The target is a Peptidase M10 metallopeptidase domain-containing protein from Pseudomonas, a member of a zinc-dependent protease family. The binder is a 91-residue helical minibinder. All structures and outcomes described here are computed predictions; none is an experimental measurement.

Target sequence: MRHAAWANNSASRQPLTLYLVLHNDTSHHGTQELRQDYFAWLIKDLESFTGRYVRLAFIRDVPGLTDFAYQSDDVDETYYAWKNRMDRYVIDNGLERNATTKYLLLTQNRINSKTLGASTDKSYTGIASLETFAIPAHELGHMLGGTHEAAEVI

Starting design: ELTEDERRVFRAFERFVERASRRVARILRRAFRRMRRAIRSGRGEEFRDRQGRPLYDAVLRETGDEATVLSYMVTFIRFFHALSLLFRRRQ

Predicted structure:
């Protein structure tokens, strides 16, 4: 059966879906600003190198999720507490959990004086501070399985 | 002649592909050489737009695993950015 490429740009593959969970302390950031300034450059590259449409979805103003207390000197404990909160929300709302769906908490401030974001390799969720334009894309890269070698030479 | 920054990128790229199978590593090295030439000549976006999806498809055929292919492609994108930044400074 011939694929009809004109039907849509992602007809043969499911999208890469990124849920951007906006911490309550980021309320002064507009979603168009975040899309344009933090993610647009990465989306272009992801679509070209994966052949997948990249879908951004924003989650904000959710009690028990977007008010998560993320500032801490214990980054590992904080990351897993966040992961547990995100897990519960994903289950309760019937959201996707698969290799092409990622959930990134965006925060106004860093986790602590040494740590601007947290994720694990190929994890479905992470935390990234908006203090530096590069941090959200860096954490997303880890969640998608990108390794540090390339990032270390930038 | 390679600059020190170029040597760092090449060493980092080799560390990355050493973890891949021989077939996948061969595919990634060929793509890296083509990408470097394109970026150096100001055609990096053309390479991305024309060769990104074929690279994805080639690696997917060898691995058969979606998460693995995404990992390789995200890492390759990071090298694309590193080289783009490096050669932009030289303009």
């Amino acid at each position: 059966m011939r694929h009809a490429a004109w039907a849509n740009n992602s007809a043969s593959r499911q999208p890469l879906t990124l849920y951007l969970v906006l911490h309550n302390d980021t309320s002064h950031h507009g979603t168009q600003e975040l899309r344009q300034d933090y993610f647009a450059w990465l989306i272009k590259d992801l679509e070209s190198f994966t052949g997948r449409y990249v879908r951004l979805a924003f989650i904000r103003d959710v009690p028990g999720l977007t008010d998560f207390a993320y500032q801490s000197d214990d980054v590992d404990e904080t990351y897993y507490a966040w992961k547990n909160r995100m897990d519960r929300y994903v289950i309760d709302n019937g959201l996707e959990r698969n290799a092409t769906t990622k959930y990134l908490l965006l925060t106004q401030n860093r986790i602590n004086s040494k740590t601007l974001g947290a994720s694990t390799d190929k994890s479905y969720t992470g935390i990234a501070s908006l203090e530096t334009f590069a941090i959200p894309a860096h954490e997303l890269g880890h969640m998608l399985g990108g390794t540090h070698e390339a990032a270390e030479v930038i | 002649e390679l600059t020190e920054d170029e040597r760092r990128v090449f060493r980092a790229f080799e560390r990355f592909v050493e973890r891949a199978s021989r077939r996948v590593a061969r595919i990634l090295r060929r793509a890296f050489r083509r990408m470097r030439r394109a970026i150096r000549s100001g055609r990096g976006e053309e390479f991305r737009d024309r060769q990104g999806r074929p690279l994805y498809d080639a690696v997917l055929r060898e691995t058969g695993d979606e998460a693995t292919v995404l990992s390789y492609m995200v890492t390759f994108i990071r090298f694309f950015h590193a080289l783009s930044l490096l050669f932009r400074r030289r303009q």

The starting design is modelled with helices 1, 3 and 4 against the target. Helix 4 carries most of the contact: binder V74 lies against target G141, L144 and G146, R78 hydrogen-bonds to the backbone of H138 and T147, and H81 meets W41 and D45. From helix 3, binder R48 forms a salt bridge with target D45, and Y56 covers F49 and T50. From helix 1, binder R19 pairs with target E149. Every edit below is in the binder, and each mutant is compared with the current lead, which at first is this design.

### G52Q

When G52Q is applied, predicted contact with the target should weaken severely, so the starting design stays the current lead. G52, in helix 3, lies lightly against target S48 and F49. With Q52, the model finds no reliable placement. A likely reason is size: glutamine puts a long polar side chain where there was none.

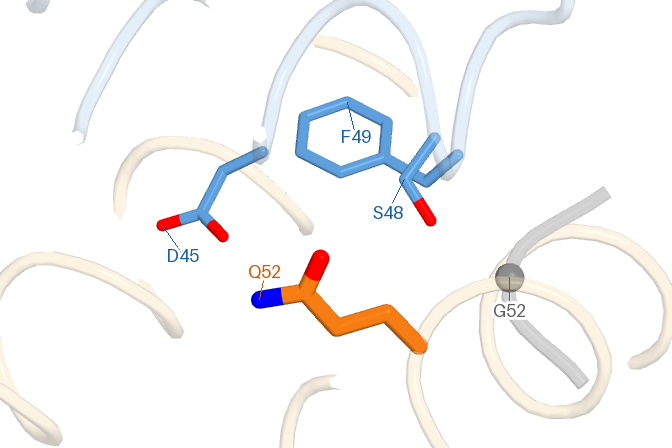
Close-up of G52Q, with the old side chain in gray, the new one in orange and target residues D45, S48 and F49 in blue. These views use one predicted model apiece and draw its polar contacts as dashes; only those that persist from model to model count as bonds in the text.

### F76L

F76L is evaluated for its effect on binding to the target, and the computed call is unfavorable. The current lead is kept. In helix 4, F76 stacks against target F49; L76 has no dependable modelled position. Leucine is still hydrophobic but lacks the aromatic ring, which probably makes it a poorer partner for F49.

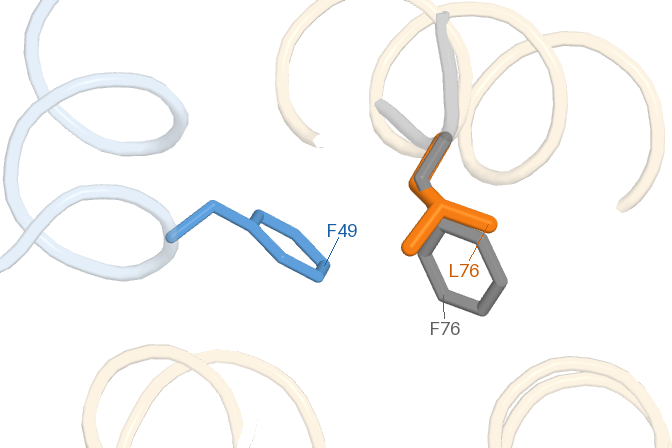
Close-up of F76L beside target residue F49.

### F79L

For the F79L variant, the predicted binding affinity declines, and the edit is not carried forward. F79, in helix 4, rests on target E149 and A150. The interface with L79 is not modelled with confidence. Leucine's smaller side chain may cover these two residues less well.

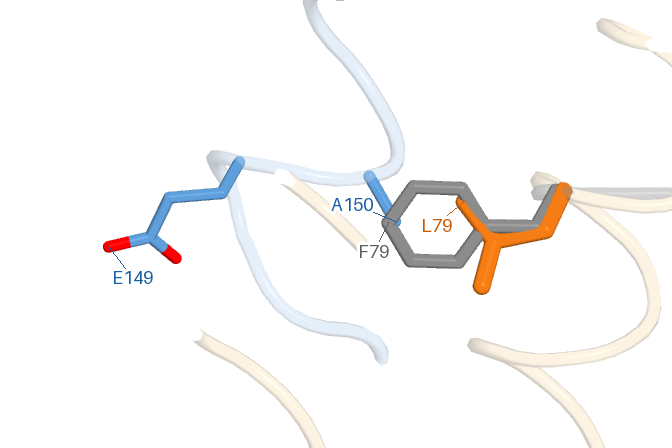
Close-up of F79L beside target residues E149 and A150.

### V74L

Predicted affinity for the V74L variant goes down, leaving the current lead in place. V74, in helix 4, fits against target G141, L144 and G146, and L74 yields no trustworthy pose. Both side chains are hydrophobic, so the difference is probably one of size and shape, with leucine the bulkier fit beside two glycines.

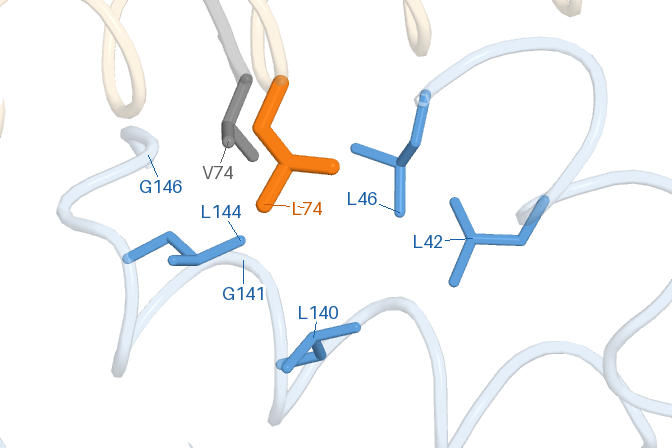
Close-up of V74L with target residues L42, L46, L140, G141, L144 and G146.

### A82E

When A82E is applied, contact with the target is expected to weaken, and A82 is retained. This helix 4 alanine makes slight contact with target V153 and I154. The model cannot place E82 securely. Glutamate brings a negative charge towards two hydrophobic side chains, which plausibly disfavors it.

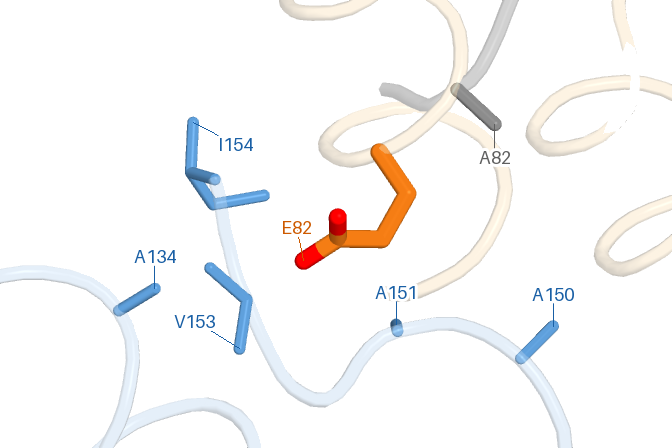
Close-up of A82E with target residues A134, A150, A151, V153 and I154.

### R48Q/R78F

R48Q/R78F is evaluated for its effect on binding to the target, and the predicted call is unfavorable. Neither edit is kept. In helix 3, R48 forms a salt bridge with target D45 and lies along K44, S48 and F49. In helix 4, R78 hydrogen-bonds to the backbone of target H138 and T147 and covers G141 and A150. The mutant has no reliable pose. Glutamine cannot form the salt bridge and phenylalanine cannot form side-chain hydrogen bonds, so either loss could contribute; the pair does not separate them.

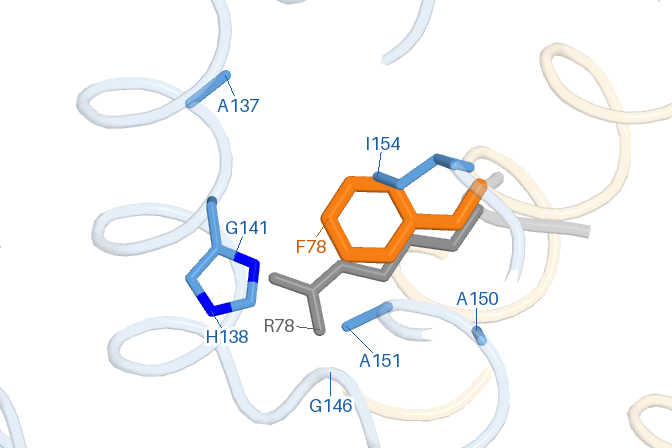
Close-up of R78F, from the R48Q/R78F mutant, with target residues A137, H138, G141, G146, A150, A151 and I154.

### L70I/H81K

For the L70I/H81K variant, the predicted binding affinity improves, and this mutant becomes the current lead. Both positions are in helix 4. L70 touches target L16 and T50, whereas I70 turns to L144. H81 contacts W41 and hydrogen-bonds to D45; K81 keeps W41 and forms a salt bridge with D45. Lysine's positive charge suits the aspartate and may help, though the two edits are not tested apart.

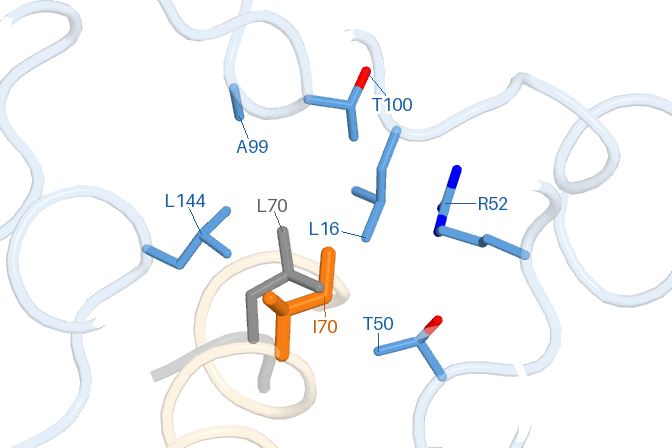
Close-up of L70I, from the L70I/H81K mutant, with target residues L16, T50, R52, A99, T100 and L144.

### S71G

Predicted affinity for the S71G variant goes up, and the edit joins the current lead. In helix 4, the S71 side chain hydrogen-bonds to the backbone of target G145. G71 instead forms a backbone-to-backbone hydrogen bond with L144. Elsewhere, binder F16 gains contact with E149 and T75 a hydrogen bond to T147, while R78 loses contact with G141 and the backbone of G146. Having no side chain, glycine may allow a closer backbone approach.

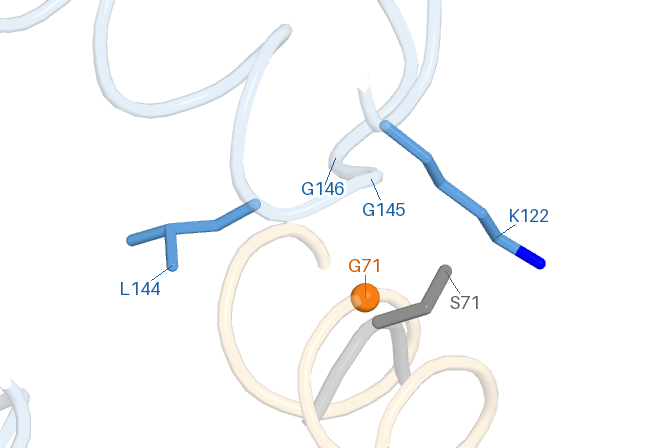
Close-up of S71G with target residues K122, L144, G145 and G146.

### T68R

When T68R is applied, contact with the target should weaken according to the model, and T68 stays. This helix 4 threonine lies at the edge of contact with target K122. R68 places a second positive charge near that lysine, and repulsion between them is the likely cost.

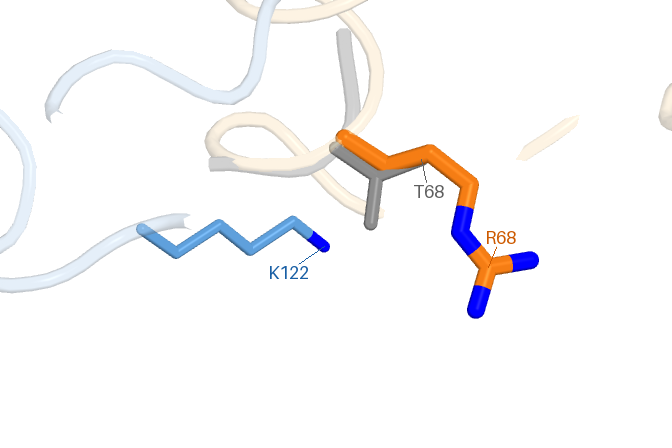
Close-up of T68R beside target residue K122.

### T68R/I70L

T68R/I70L is evaluated for its effect on binding to the target, and the call is again a prediction: unfavorable. The current lead keeps T68 and I70. Here R68 has no lasting contact with the target. L70 returns to target L16 and T50, giving up L144, and binder R78 regains G141. The restored leucine contacts do not bring a predicted gain, and the contacts do not show which edit matters more.

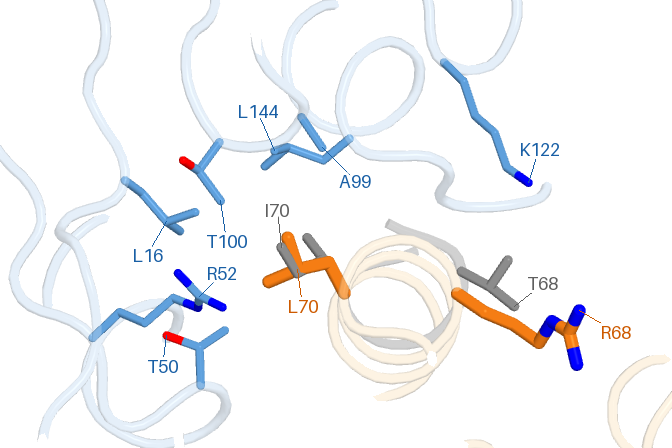
Close-up of T68R/I70L with target residues L16, T50, R52, A99, T100, K122 and L144.

### R53Q/T75A

For the R53Q/T75A variant, the modelled binding affinity declines, so both edits are dropped. In helix 3, R53 sits near target R13, a like charge; Q53 removes that clash while keeping the backbone hydrogen bond with S48 and the contact with G51. In helix 4, T75 hydrogen-bonds to target T147, and A75 cannot. Binder R15 also loses its salt bridge with E152, and F16 and F79 leave E149. The lost polar contacts may outweigh the eased repulsion, but the edits are not separated.

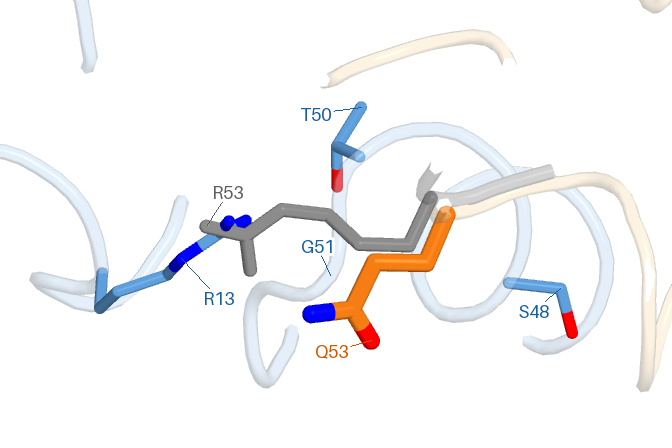
Close-up of R53Q, from the R53Q/T75A mutant, with target residues R13, S48, G51 and T50.

### A12I/F79R

Predicted affinity for the A12I/F79R variant goes down sharply, and the current lead is unchanged. A12, in helix 1, touches target E149, while F79, in helix 4, touches E149 and A150. Neither replacement has a dependable position. Both add bulk or length to an occupied area, which may disturb the fit, but the model cannot say which edit is responsible.

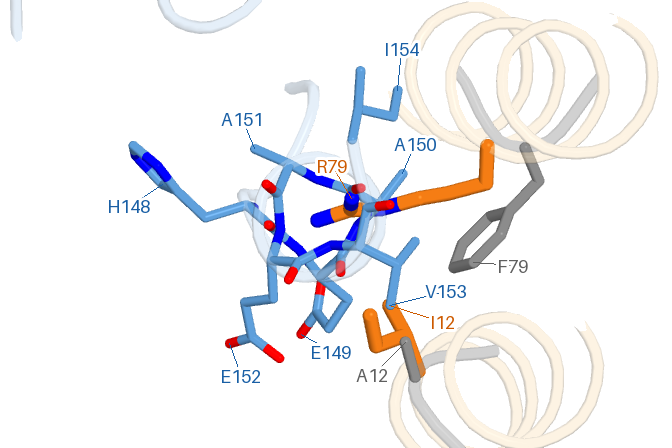
Close-up of A12I/F79R, laid onto the earlier design's pose, with target residues H148, E149, A150, A151, E152, V153 and I154.

### A67V/R78K

When A67V/R78K is applied, predicted contact with the target should strengthen greatly, and this mutant becomes the current lead. Both edits are in helix 4. A67 only grazes target A99, K122 and L144; V67 sits firmly on A99 and L144. R78 hydrogen-bonds to the backbone of H138 and T147, while K78 hydrogen-bonds to H138 itself and to the backbone of A150. Binder D65 gains a salt bridge with K122, although A12 and F16 leave E149 and F47 leaves F49. Valine's larger hydrophobic surface probably helps, but the gain belongs to the pair.

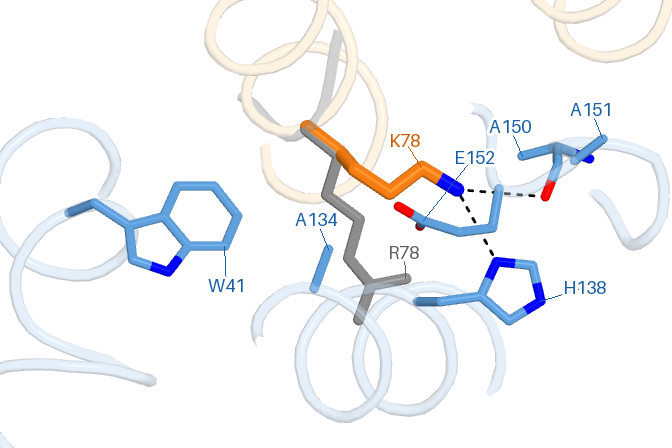
Close-up of R78K, from the A67V/R78K mutant, with the old binder laid onto the new pose and target residues W41, A134, H138, A150, A151 and E152.

### A20I/K78M

A20I/K78M is evaluated for its effect on binding to the target, and the computed call is strongly unfavorable. The current lead keeps A20 and K78. A20, in a loop, has no lasting target contact. K78 hydrogen-bonds to target H138 and the backbone of A150. The mutant has no trustworthy pose. Methionine is similar in length to lysine but cannot make those hydrogen bonds, a plausible cause.

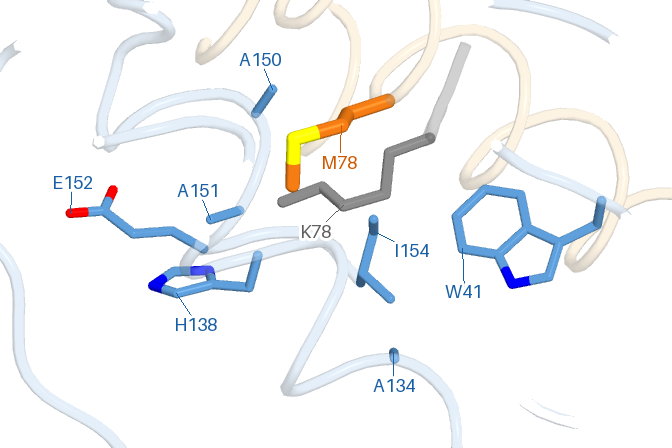
Close-up of K78M, from the A20I/K78M mutant, with target residues W41, A134, H138, A150, A151, E152 and I154.

### F79H

For the F79H variant, the predicted binding affinity holds about steady, and the current lead keeps F79. In this lead, F79 no longer has lasting contact with the target, and neither does H79, which probably explains the small effect. Elsewhere, binder V74 gains L42 and K78 gains A134, while R53 loses T50 and F80 loses D45.

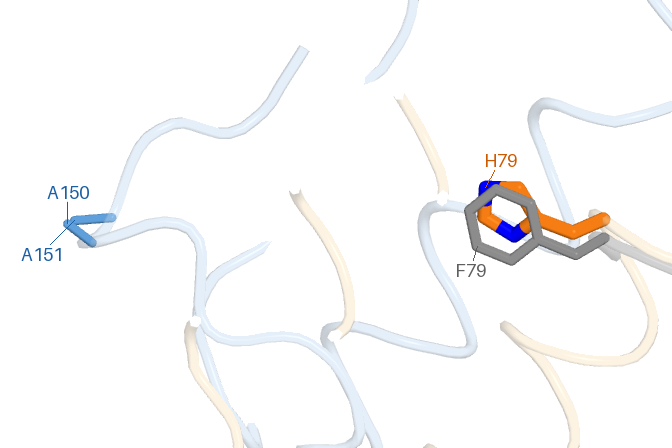
Close-up of F79H with target residues A150 and A151.

### M35A/T68R

Predicted affinity for the M35A/T68R variant goes down by a large margin, and neither edit is adopted. M35, in helix 2, is away from the target before and after. T68 hydrogen-bonds to target K122. R68 gains a salt bridge with D121 and contact with G145, but again sits near K122. Binder R48 also loses its salt bridge with D45. Repulsion from K122 and the loss at D45 may outweigh the new contacts.

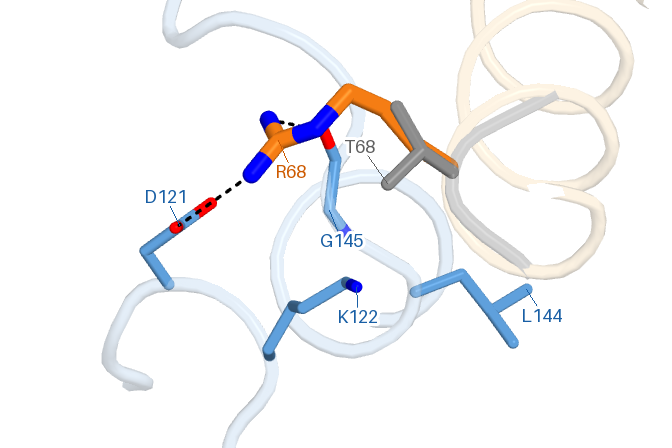
Close-up of T68R, from the M35A/T68R mutant, with target residues D121, K122, L144 and G145.

### R48K/K78M

When R48K/K78M is applied, contact with the target should weaken greatly in the model, and the current lead stands. R48 holds its salt bridge with target D45, and its backbone hydrogen-bonds to S48. K78 has its hydrogen bonds to H138 and the backbone of A150. No confident interface is modelled for the mutant. Lysine keeps the positive charge at position 48, so methionine's missing hydrogen bonds are the simpler explanation, though not an isolated one.

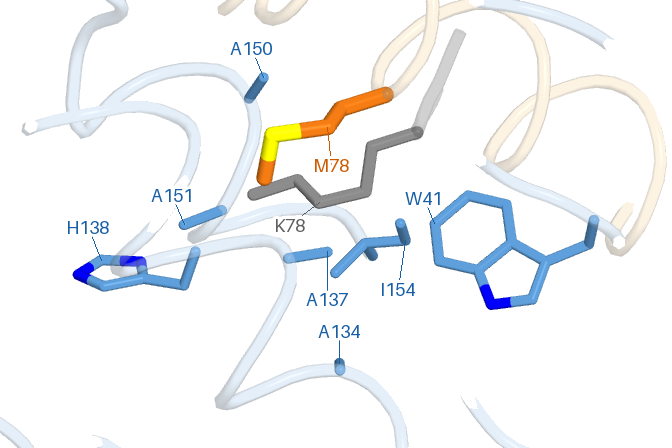
Close-up of K78M, from the R48K/K78M mutant, with target residues W41, A134, A137, H138, A150, A151 and I154.

### M73I/I77A

M73I/I77A is evaluated for its effect on binding to the target, and the predicted call is strongly unfavorable. Both original residues remain. In helix 4, M73 lies on target F49, and I77 reaches W41, L42, D45, L46 and F49. Neither replacement is placed reliably. Alanine is much smaller than isoleucine and likely leaves much of that surface uncovered, but M73I may also contribute.

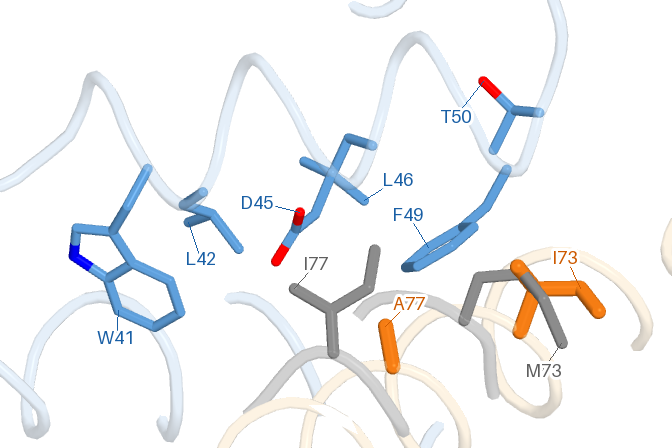
Close-up of M73I/I77A with target residues W41, L42, D45, L46, F49 and T50.

### The final lead

The best design overall is the A67V/R78K mutant, which also carries L70I, H81K and S71G. It is predicted to bind far better than the starting design.

Final design: ELTEDERRVFRAFERFVERASRRVARILRRAFRRMRRAIRSGRGEEFRDRQGRPLYDAVLRETGDEVTVIGYMVTFIKFFKALSLLFRRRQ

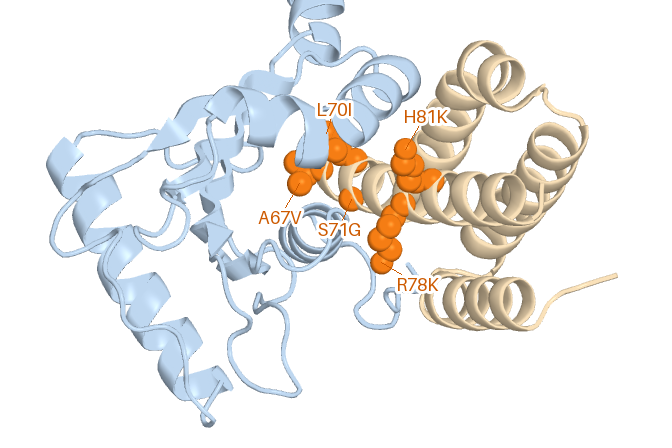
The whole final complex, with the target in pale blue, the binder in pale orange and the side chains that differ from the start as orange spheres.

### What this target wants from a binder

The predictions favor a helix 4 with a hydrophobic face. I77 should stay large enough to cover target W41, L42, L46 and F49, and M73 and F76 also meet F49; F76 is better aromatic than as leucine. V74 is preferred over leucine. V67 suits A99 and L144, although its benefit is seen only together with K78.

Position 78 favors a positively charged side chain that can hydrogen-bond near target H138 and A150. Phenylalanine and methionine both fare worse there, always alongside another edit. On helix 3, R48 pairs with D45, and its replacements are likewise tested only in combination.

Small residues are favored at G52 and A82, and G71 allows backbone contact with L144. T75 appears useful for its hydrogen bonds, with the same doubt about paired edits. Position 79 depends on the pose: leucine is unfavorable when phenylalanine touches the target, while histidine is neutral once that contact is gone.

The predictions advise against arginine at position 68, near target K122, where all three mutants carrying it fare worse. They also disfavor a negative charge beside V153 and I154.